Antibody Fv variants against the sulfurtransferase TusA

The target is the sulfurtransferase TusA from Alphaproteobacteria: MQGKQDAVNGVARVTENTLDLMGLKCPLPVLKTKKALSRLNAGAELTVQTTDPMAEIDIPHFCQEQGHTLVNKEKTETGHSFVIRKG

The starting Fv: VH: QVQLVQSGAEVKKPGSSVKVSCKASGGTLSNVIISWVRQAPGQGLEYLGYIVPTLGITNYNEKFKGRVTITADKSTSTAYMELSSLRSEDTAVYYCARSNLFYYLTDDDEEVWGQGTMVTVSS VL: DVVMTQSPLSLPVTLGQPASISCRSSQSEFEEFLHLFLNWFQQRPGQSPRRLIYKASNRASGVPDRFSGSGSGTDFTLKISRVEAEDVGVYYCMQILHLPPTFGQGTKLEIK

Co-folded model of the target and the binder:
Amino acid sequence: MQGKQDAVNGVARVTENTLDLMGLKCPLPVLKTKKALSRLNAGAELTVQTTDPMAEIDIPHFCQEQGHTLVNKEKTETGHSFVIRKG
Amino acid sequence: QVQLVQSGAEVKKPGSSVKVSCKASGGTLSNVIISWVRQAPGQGLEYLGYIVPTLGITNYNEKFKGRVTITADKSTSTAYMELSSLRSEDTAVYYCARSNLFYYLTDDDEEVWGQGTMVTVSS
Amino acid sequence: DVVMTQSPLSLPVTLGQPASISCRSSQSEFEEFLHLFLNWFQQRPGQSPRRLIYKASNRASGVPDRFSGSGSGTDFTLKISRVEAEDVGVYYCMQILHLPPTFGQGTKLEIK
Repeated sequence: MQGKQDAVNGVARVTENTLDLMGLKCPLPVLKTKKALSRLNAGAELTVQTTDPMAEIDIPHFCQEQGHTLVNKEKTETGHSFVIRKG
Repeated sequence: QVQLVQSGAEVKKPGSSVKVSCKASGGTLSNVIISWVRQAPGQGLEYLGYIVPTLGITNYNEKFKGRVTITADKSTSTAYMELSSLRSEDTAVYYCARSNLFYYLTDDDEEVWGQGTMVTVSS
Repeated sequence: DVVMTQSPLSLPVTLGQPASISCRSSQSEFEEFLHLFLNWFQQRPGQSPRRLIYKASNRASGVPDRFSGSGSGTDFTLKISRVEAEDVGVYYCMQILHLPPTFGQGTKLEIK
């Protein structure tokens, strides 16, 4: 039953997975994204916020290379926001 | 195998500019980083900056205070480094080097260096 | 700028004997990643630098197995198990994690 109860409280912990990588430059956004994903279960989503133009290439490439799903990519005022589902 | 061939030696006066070319032979500038490094006589290696030609993204060592400009022409597979407002302290061998853009995600042993270009700054 | 400190700066070695060169980073921020961005280069007299080791411990193509790299955090080591005459030159460590990338001062290896 822990999984169902964790769905209510665990959704908050799973969806709390927002990673602020603004100001960081290649390769740090990908490395910190990889580290954050390693602590999540398959199917969990991580939101990653970046300002480095390289992240627009690095994050999608990382997802494809490591078997994650890039759920969304949105341009923001200062860079991009990525939503990644752990594979 | 990819080789980097640089332009020939140059002698320059203080206050002028120099532009060194670095042509990739046997390969392209796709998905690579082109770095520029210099070595003053009898000294160690000093990093100037890089370009990612596919994206046109550059990064420069602030020590040079905007005196360095790095460009690339993908159609000719050639990168360029221009150093302006030359001083005698800029006398050095200038190297270009090529590495894989995604080296930190995969095993990568494809780093190649040019032969170097001597730039002498004297009055 | 991150300072990469090499030791020793001058390394006279007898042919066939081992040699060891250390490299330490002045910056510990993100040190758990530094090994992925730590290179070793060899520069023979009159030649361009040549990468020997990447990611702290991976030998580049064509580099003899007598060369090995190790280390983690901020401390790294290049070893040559048996020095040969062709190994004469200057050895540099380099970090590319923190911008600008920086080299160590160089270690001049000479045969006694």

All structures and changes in binding described here are predictions, not measurements.

1. Next to the starting design, the L:F30I and L:L97N mutant is predicted to bind worse. (H: and L: mark the binder's heavy and light chains, each numbered sequentially; unprefixed residues are the target's.) Originally, L:F30 in CDR-L1 lies against L28 and K32, and L:L97 in CDR-L3 also meets L28. The mutant cannot be placed reliably, so poorer hydrophobic cover of L28 is only an inference. The start remains the incumbent.

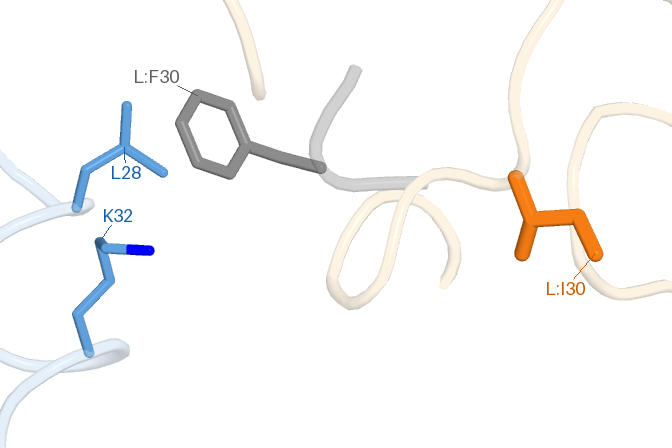
L:F30I near target L28 and K32, overlaid on the earlier design's pose, with the old side chain gray, the new one orange and target residues blue. Here and below, any dashes link polar atoms that lie close in one sampled model; the text counts only contacts that most of the models share.

2. The affinity of the H:L55Y and L:I96S mutant is estimated to be higher than the incumbent's. In CDR-H2, H:L55 touches both M54 and I57, whereas the tyrosine rests on I57 alone. L:S96 grazes P27, where the isoleucine has no lasting contact. Elsewhere, L:L99 gains K25 and H:L101 loosens from M54, suggesting that the Fv settles a little differently. Neither change can be credited alone, and both are carried forward.

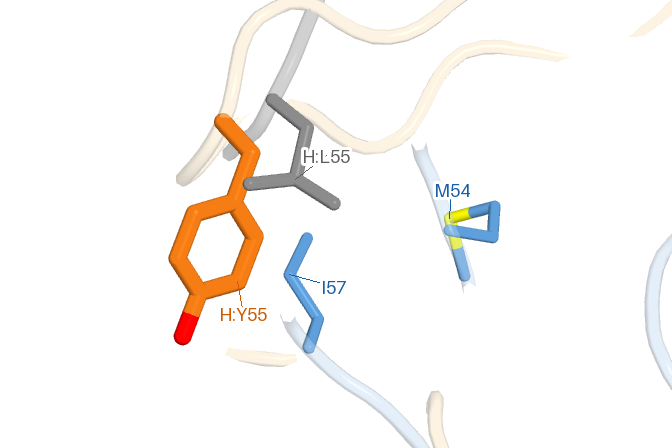
H:L55Y with target M54 and I57.

3. Following H:L101R, H:F102V and H:L105F, the binder is expected to hold the target about as tightly as the incumbent. The valine gives up the ring's contacts with I57 and H61. In exchange, H:R101 forms a salt bridge with D58, H:F105 reaches K34 as well as F62, and H:Y103 meets H61. Gains and losses across CDR-H3 appear to cancel, and the incumbent stays.

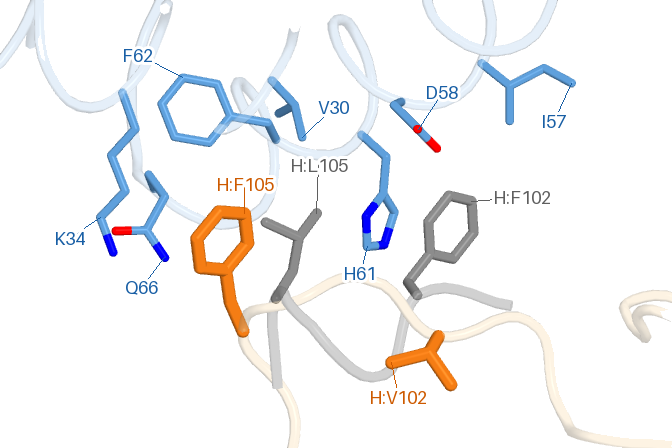
H:L105F and H:F102V with target residues including K34, I57, D58, H61 and F62.

4. Compared with the incumbent, the H:Y50T and L:F33I mutant is predicted to bind worse. H:Y50 only brushes M54, while L:F33 sits against the helical residue L31. Both changes replace a ring with a shorter, beta-branched side chain that may fall short of these nonpolar partners, but there is no dependable model of the complex to confirm it. Neither is kept.

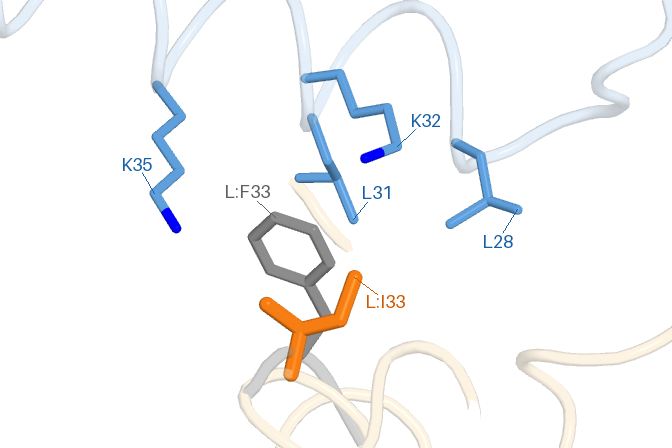
L:F33I with target L28, L31, K32 and K35.

5. The estimated affinity of the H:V52L, L:S96D and L:L97I mutant is far below the incumbent's. Beforehand, H:V52 contacts M54, L:S96 skims P27, and L:L97 covers P27 and L28. The mutant's placement is uncertain. A carboxylate beside proline could be costly to desolvate, and the reshaped aliphatic side chains could fit poorly, but these effects cannot be separated. All are dropped.

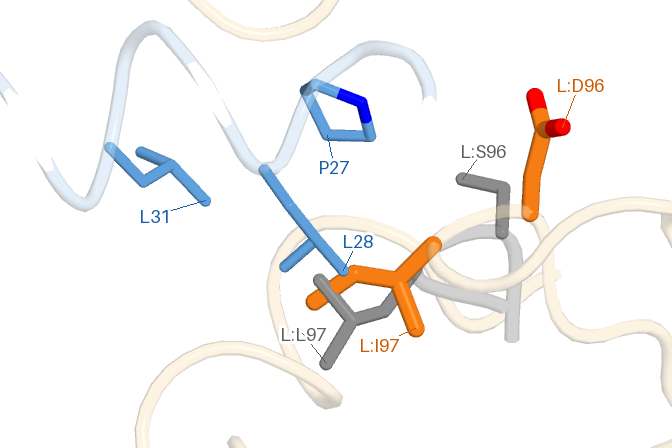
L:L97I and L:S96D with target P27, L28 and L31.

6. With H:Y55I, H:I57L and H:T106Q, modelled binding is about as tight as the incumbent's. H:I55 adds M54 to its contact with I57, while H:L57 keeps P53 and M54 but lets go of I57. H:Q106 just reaches H61, H:L101 regains M54, and H:L105 meets V30. This hydrophobic patch seems to accept several nonpolar arrangements without rewarding the added contacts. The incumbent stands.

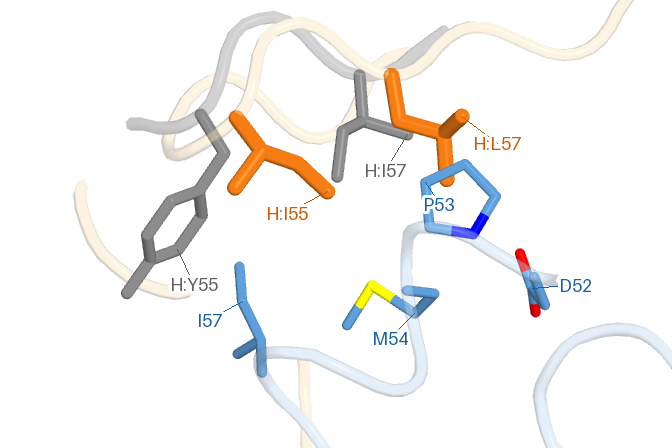
H:I57L and H:Y55I with target D52, P53, M54 and I57.

7. Against the incumbent, the H:V52I, H:F102Y and L:L99A mutant is computed to bind worse. H:I52 still meets M54, but H:Y102 retains H61 without I57, and L:A99 lacks the leucine's reach to K25. H:Y104 also loses V30. Thinner packing at several sites plausibly explains the decline, though no one change is isolated, and none is retained.

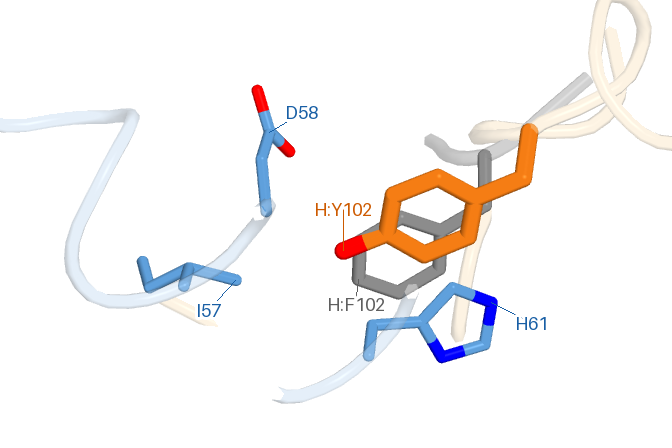
H:F102Y with target I57, D58 and H61.

8. The affinity of the H:Y55M and H:F102Y mutant is estimated to be close to the incumbent's. H:M55 preserves the contact with I57. H:Y102 keeps H61 and shifts from I57 to D58, forming a hydrogen bond there, while H:Y104 loses its own bond to D58 and trades C26 for L31. H:L105 gains V30 and a backbone hydrogen bond to Q66, and L:L97 leaves L28. The rearrangement looks like an even exchange, and the incumbent is unchanged.

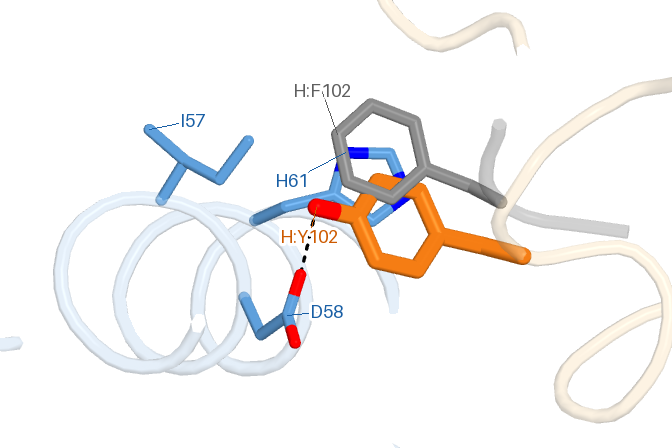
H:F102Y beside target I57, D58 and H61.

9. Following H:F102M and L:S96K, the binder is predicted to bind about as tightly as the incumbent. H:M102 stays against H61 and touches D58 instead of I57, so a flexible nonpolar side chain can apparently stand in for the ring. L:K96, like the serine, makes only glancing contact with P27, perhaps leaving its charge in solvent. Neither change is adopted.

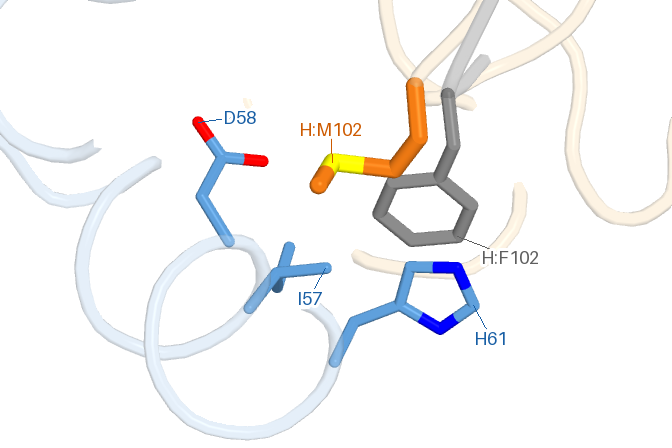
H:F102M with target I57, D58 and H61.

10. Next to the incumbent, the H:F102S and L:L97F mutant is predicted to bind far worse. Serine removes the ring that lies on I57 and H61, and phenylalanine adds rigid bulk where leucine fits against P27 and L28. A gap at one site and crowding at the other are possible, although no trustworthy bound structure emerges. Both changes are discarded.

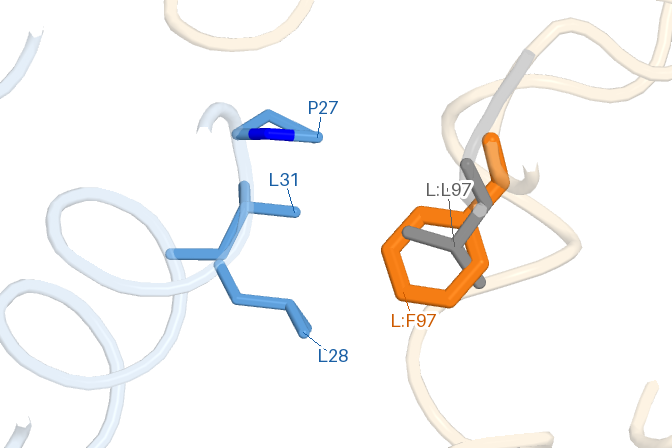
L:L97F with target P27, L28 and L31.

11. The H:F102Y and H:Y104N mutant has an estimated affinity similar to the incumbent's. H:Y102 maintains the contacts with I57 and H61. H:Y104 lies across C26, P27 and V30 and hydrogen-bonds to D58, whereas the asparagine merely grazes P27. H:L101 picks up I57, but the contacts do not explain why so large a loss is tolerated. The incumbent stays.

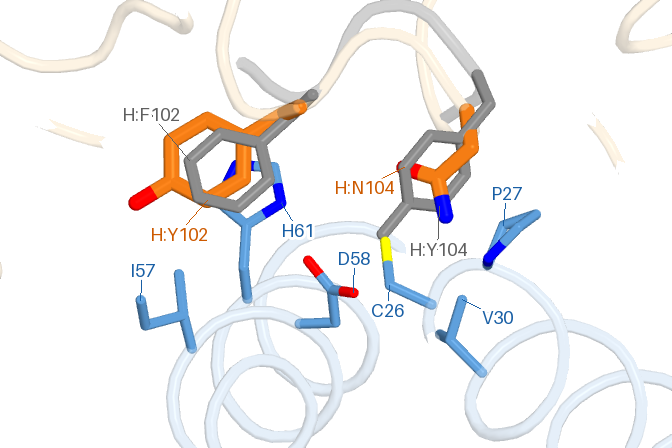
H:Y104N and H:F102Y with target C26, P27, V30, I57, D58 and H61.

12. After L:F30D and L:F33Y, the binder is expected to bind far more tightly. L:D30 still touches L28 and replaces the ring's packing against K32 with a salt bridge. L:Y33 rests on L31 as the phenylalanine does. An acid suits this helix, where K35 already pairs with L:E32, so the new charge pair is the likelier cause, though it is not tested alone. This mutant becomes the incumbent.

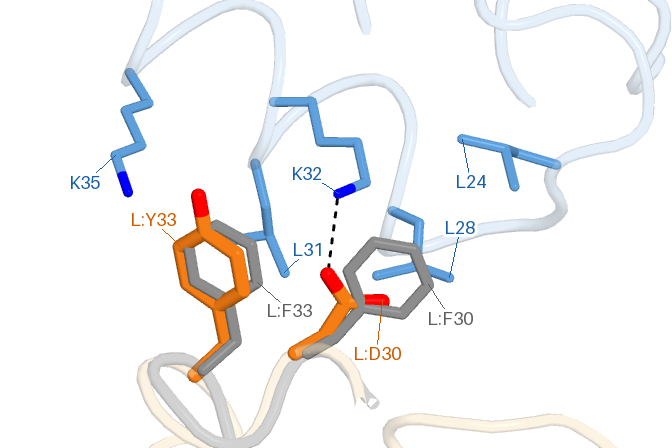
L:F30D and L:F33Y with target L24, L28, L31, K32 and K35.

13. Relative to the new incumbent, the L:D30G and L:Y33F mutant is predicted to bind far worse. Glycine forfeits both the L28 contact and the K32 salt bridge, and may make CDR-L1 more flexible. L:F33 spreads from L31 onto K32 and K35, and L:L97 gains P27, yet these additions do not compensate. The pattern points to the aspartate as important, and the incumbent is kept.

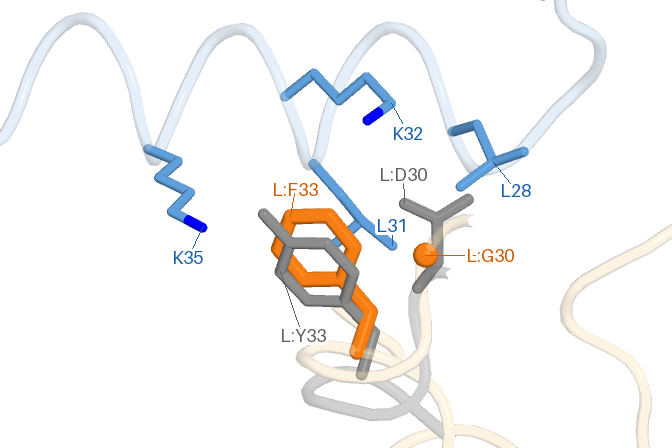
L:Y33F and L:D30G with target L28, L31, K32 and K35.

14. The affinity of the H:Y55F and L:D30E mutant is estimated to be lower than the incumbent's. H:F55 still meets I57, and L:E30 preserves both the L28 contact and the K32 salt bridge. The visible loss is elsewhere, between L:L97 and L28. The longer acid may shift the light chain, though the missing hydroxyl at H:55 could also matter. Neither change goes forward.

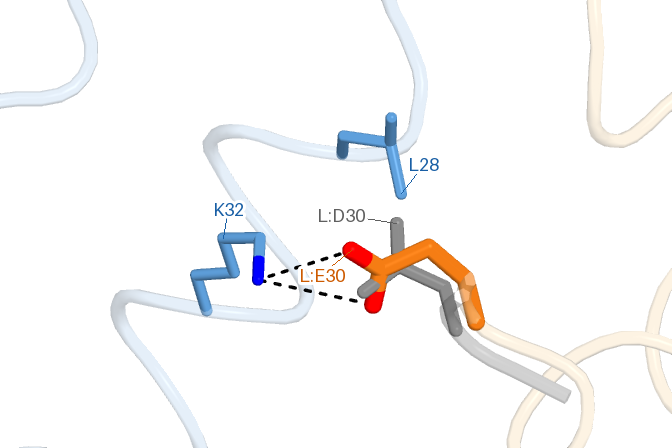
L:D30E with target L28 and K32.

15. Following H:F102V and L:Y33R, the binder is predicted to bind far less tightly. The rings facing I57 and H61 on one side and L31 on the other are both gone, and the complex cannot be modelled with confidence. Because H:F102V is tolerated in mutant 3, albeit with possible compensation, suspicion falls on the arginine, which would bring positive charge near K32 and K35. The incumbent stands.

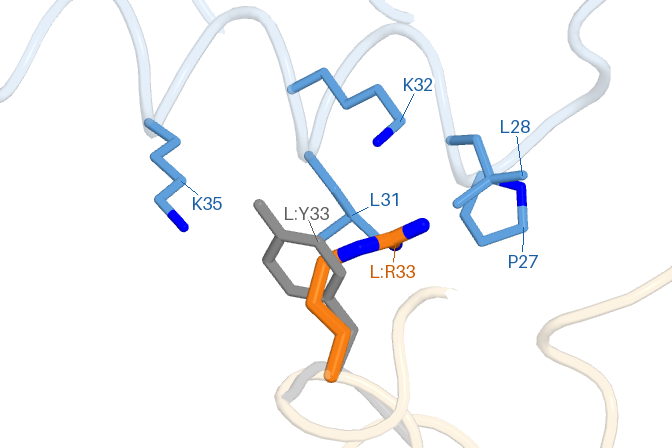
L:Y33R overlaid on the earlier design's pose, with target P27, L28, L31, K32 and K35.

16. Next to the incumbent, the H:N100S, L:Y33F and L:F37L mutant is computed to bind better. Neither residue at H:100 has a steady target contact. L:F33 extends from L31 to K32 and K35, while L:L37 keeps P27 and releases L31, which L:L36 now meets. H:Y104 also settles against D58, and H:L105 against V30. Repacking around L31 may be responsible, but the individual contributions are unresolved. All three changes are carried forward.

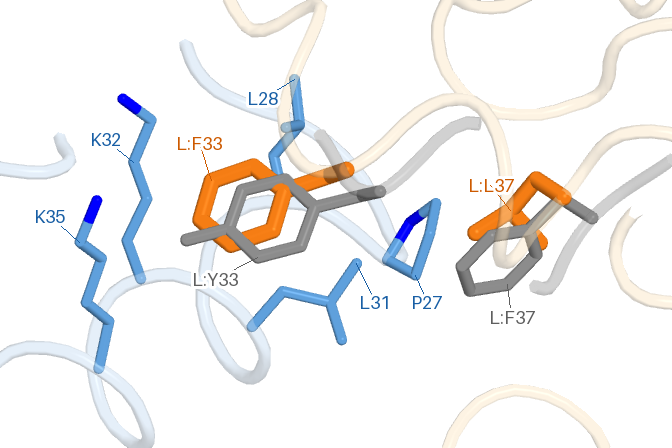
L:Y33F and L:F37L with target P27, L28, L31, K32 and K35.

17. The estimated affinity of the H:I57L and L:L97H mutant is below the incumbent's. H:L57 adds I57 to P53 and M54, but H:V52 loses M54. The more polar L:H97 only brushes P27 and L28, where leucine sits firmly on L28. Since H:I57L also appears in the neutral mutant 6, the histidine is the likelier liability. Neither change is kept.

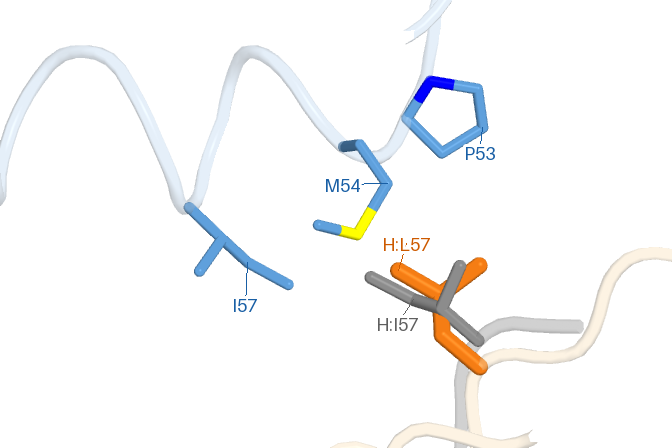
H:I57L with target P53, M54 and I57.

18. With H:L101F, L:L37D and L:L97I, the binder is expected to bind less tightly. H:F101 turns a marginal touch on M54 into packing against M54 and I57, and L:I97 retains L28. L:D37, however, scarcely reaches P27. Placing a charge at this nonpolar site may outweigh the heavy chain's added contacts, although a cost from the other changes cannot be excluded. The incumbent remains.

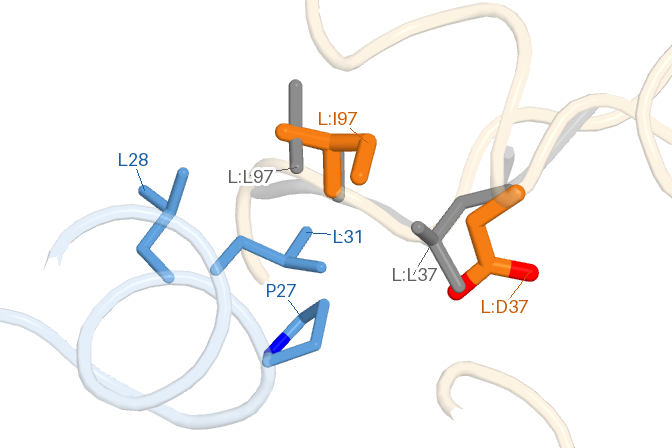
L:L97I and L:L37D with target P27, L28 and L31.

The best design overall is mutant 16: VH: QVQLVQSGAEVKKPGSSVKVSCKASGGTLSNVIISWVRQAPGQGLEYLGYIVPTYGITNYNEKFKGRVTITADKSTSTAYMELSSLRSEDTAVYYCARSSLFYYLTDDDEEVWGQGTMVTVSS VL: DVVMTQSPLSLPVTLGQPASISCRSSQSEDEEFLHLLLNWFQQRPGQSPRRLIYKASNRASGVPDRFSGSGSGTDFTLKISRVEAEDVGVYYCMQSLHLPPTFGQGTKLEIK

It differs from the start by H:L55Y, H:N100S, L:F30D, L:F37L and L:I96S, with L:33 back at phenylalanine. It is predicted to bind far better than the start, and its interface is modelled with confidence.

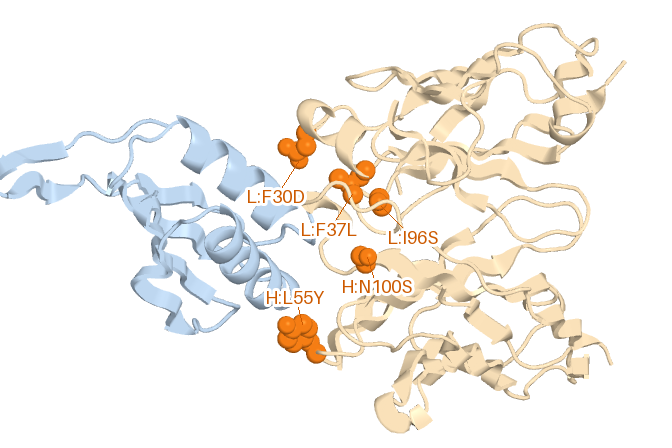
The whole final complex, with the target pale blue, the binder pale orange and side chains that differ from the start as orange spheres.

Against the helix carrying L28, L31, K32 and K35, the predictions favor acids for the lysines and hydrophobic cover for the leucines. L:D30 pairs with K32 and L:E32 with K35, while an aromatic ring at L:33 joins L:L36 on L31. Leucines at L:37, L:97 and L:99 meet P27, L28 and K25, respectively.

On the heavy chain, they favor nonpolar or aromatic side chains at H:52, H:55 and H:57 over P53, M54 and I57. H:F102 covers I57 and H61, H:L105 meets V30, and H:Y104 spans C26, P27, V30 and D58. This side appears more forgiving: mutants with isoleucine or methionine at H:55, tyrosine or methionine at H:102, or even asparagine at H:104 can hold their predicted affinity.

The predictions argue against glycine or glutamate at L:30, isoleucine or arginine at L:33, and aspartate beside P27 at L:37 or L:96. Every mutant that replaces L:L97 also has weaker predicted binding. Each of these changes comes bundled with others, so the cautions are inferences, but together they favor keeping the short acid at K32 and close hydrophobic packing over P27, L28 and L31.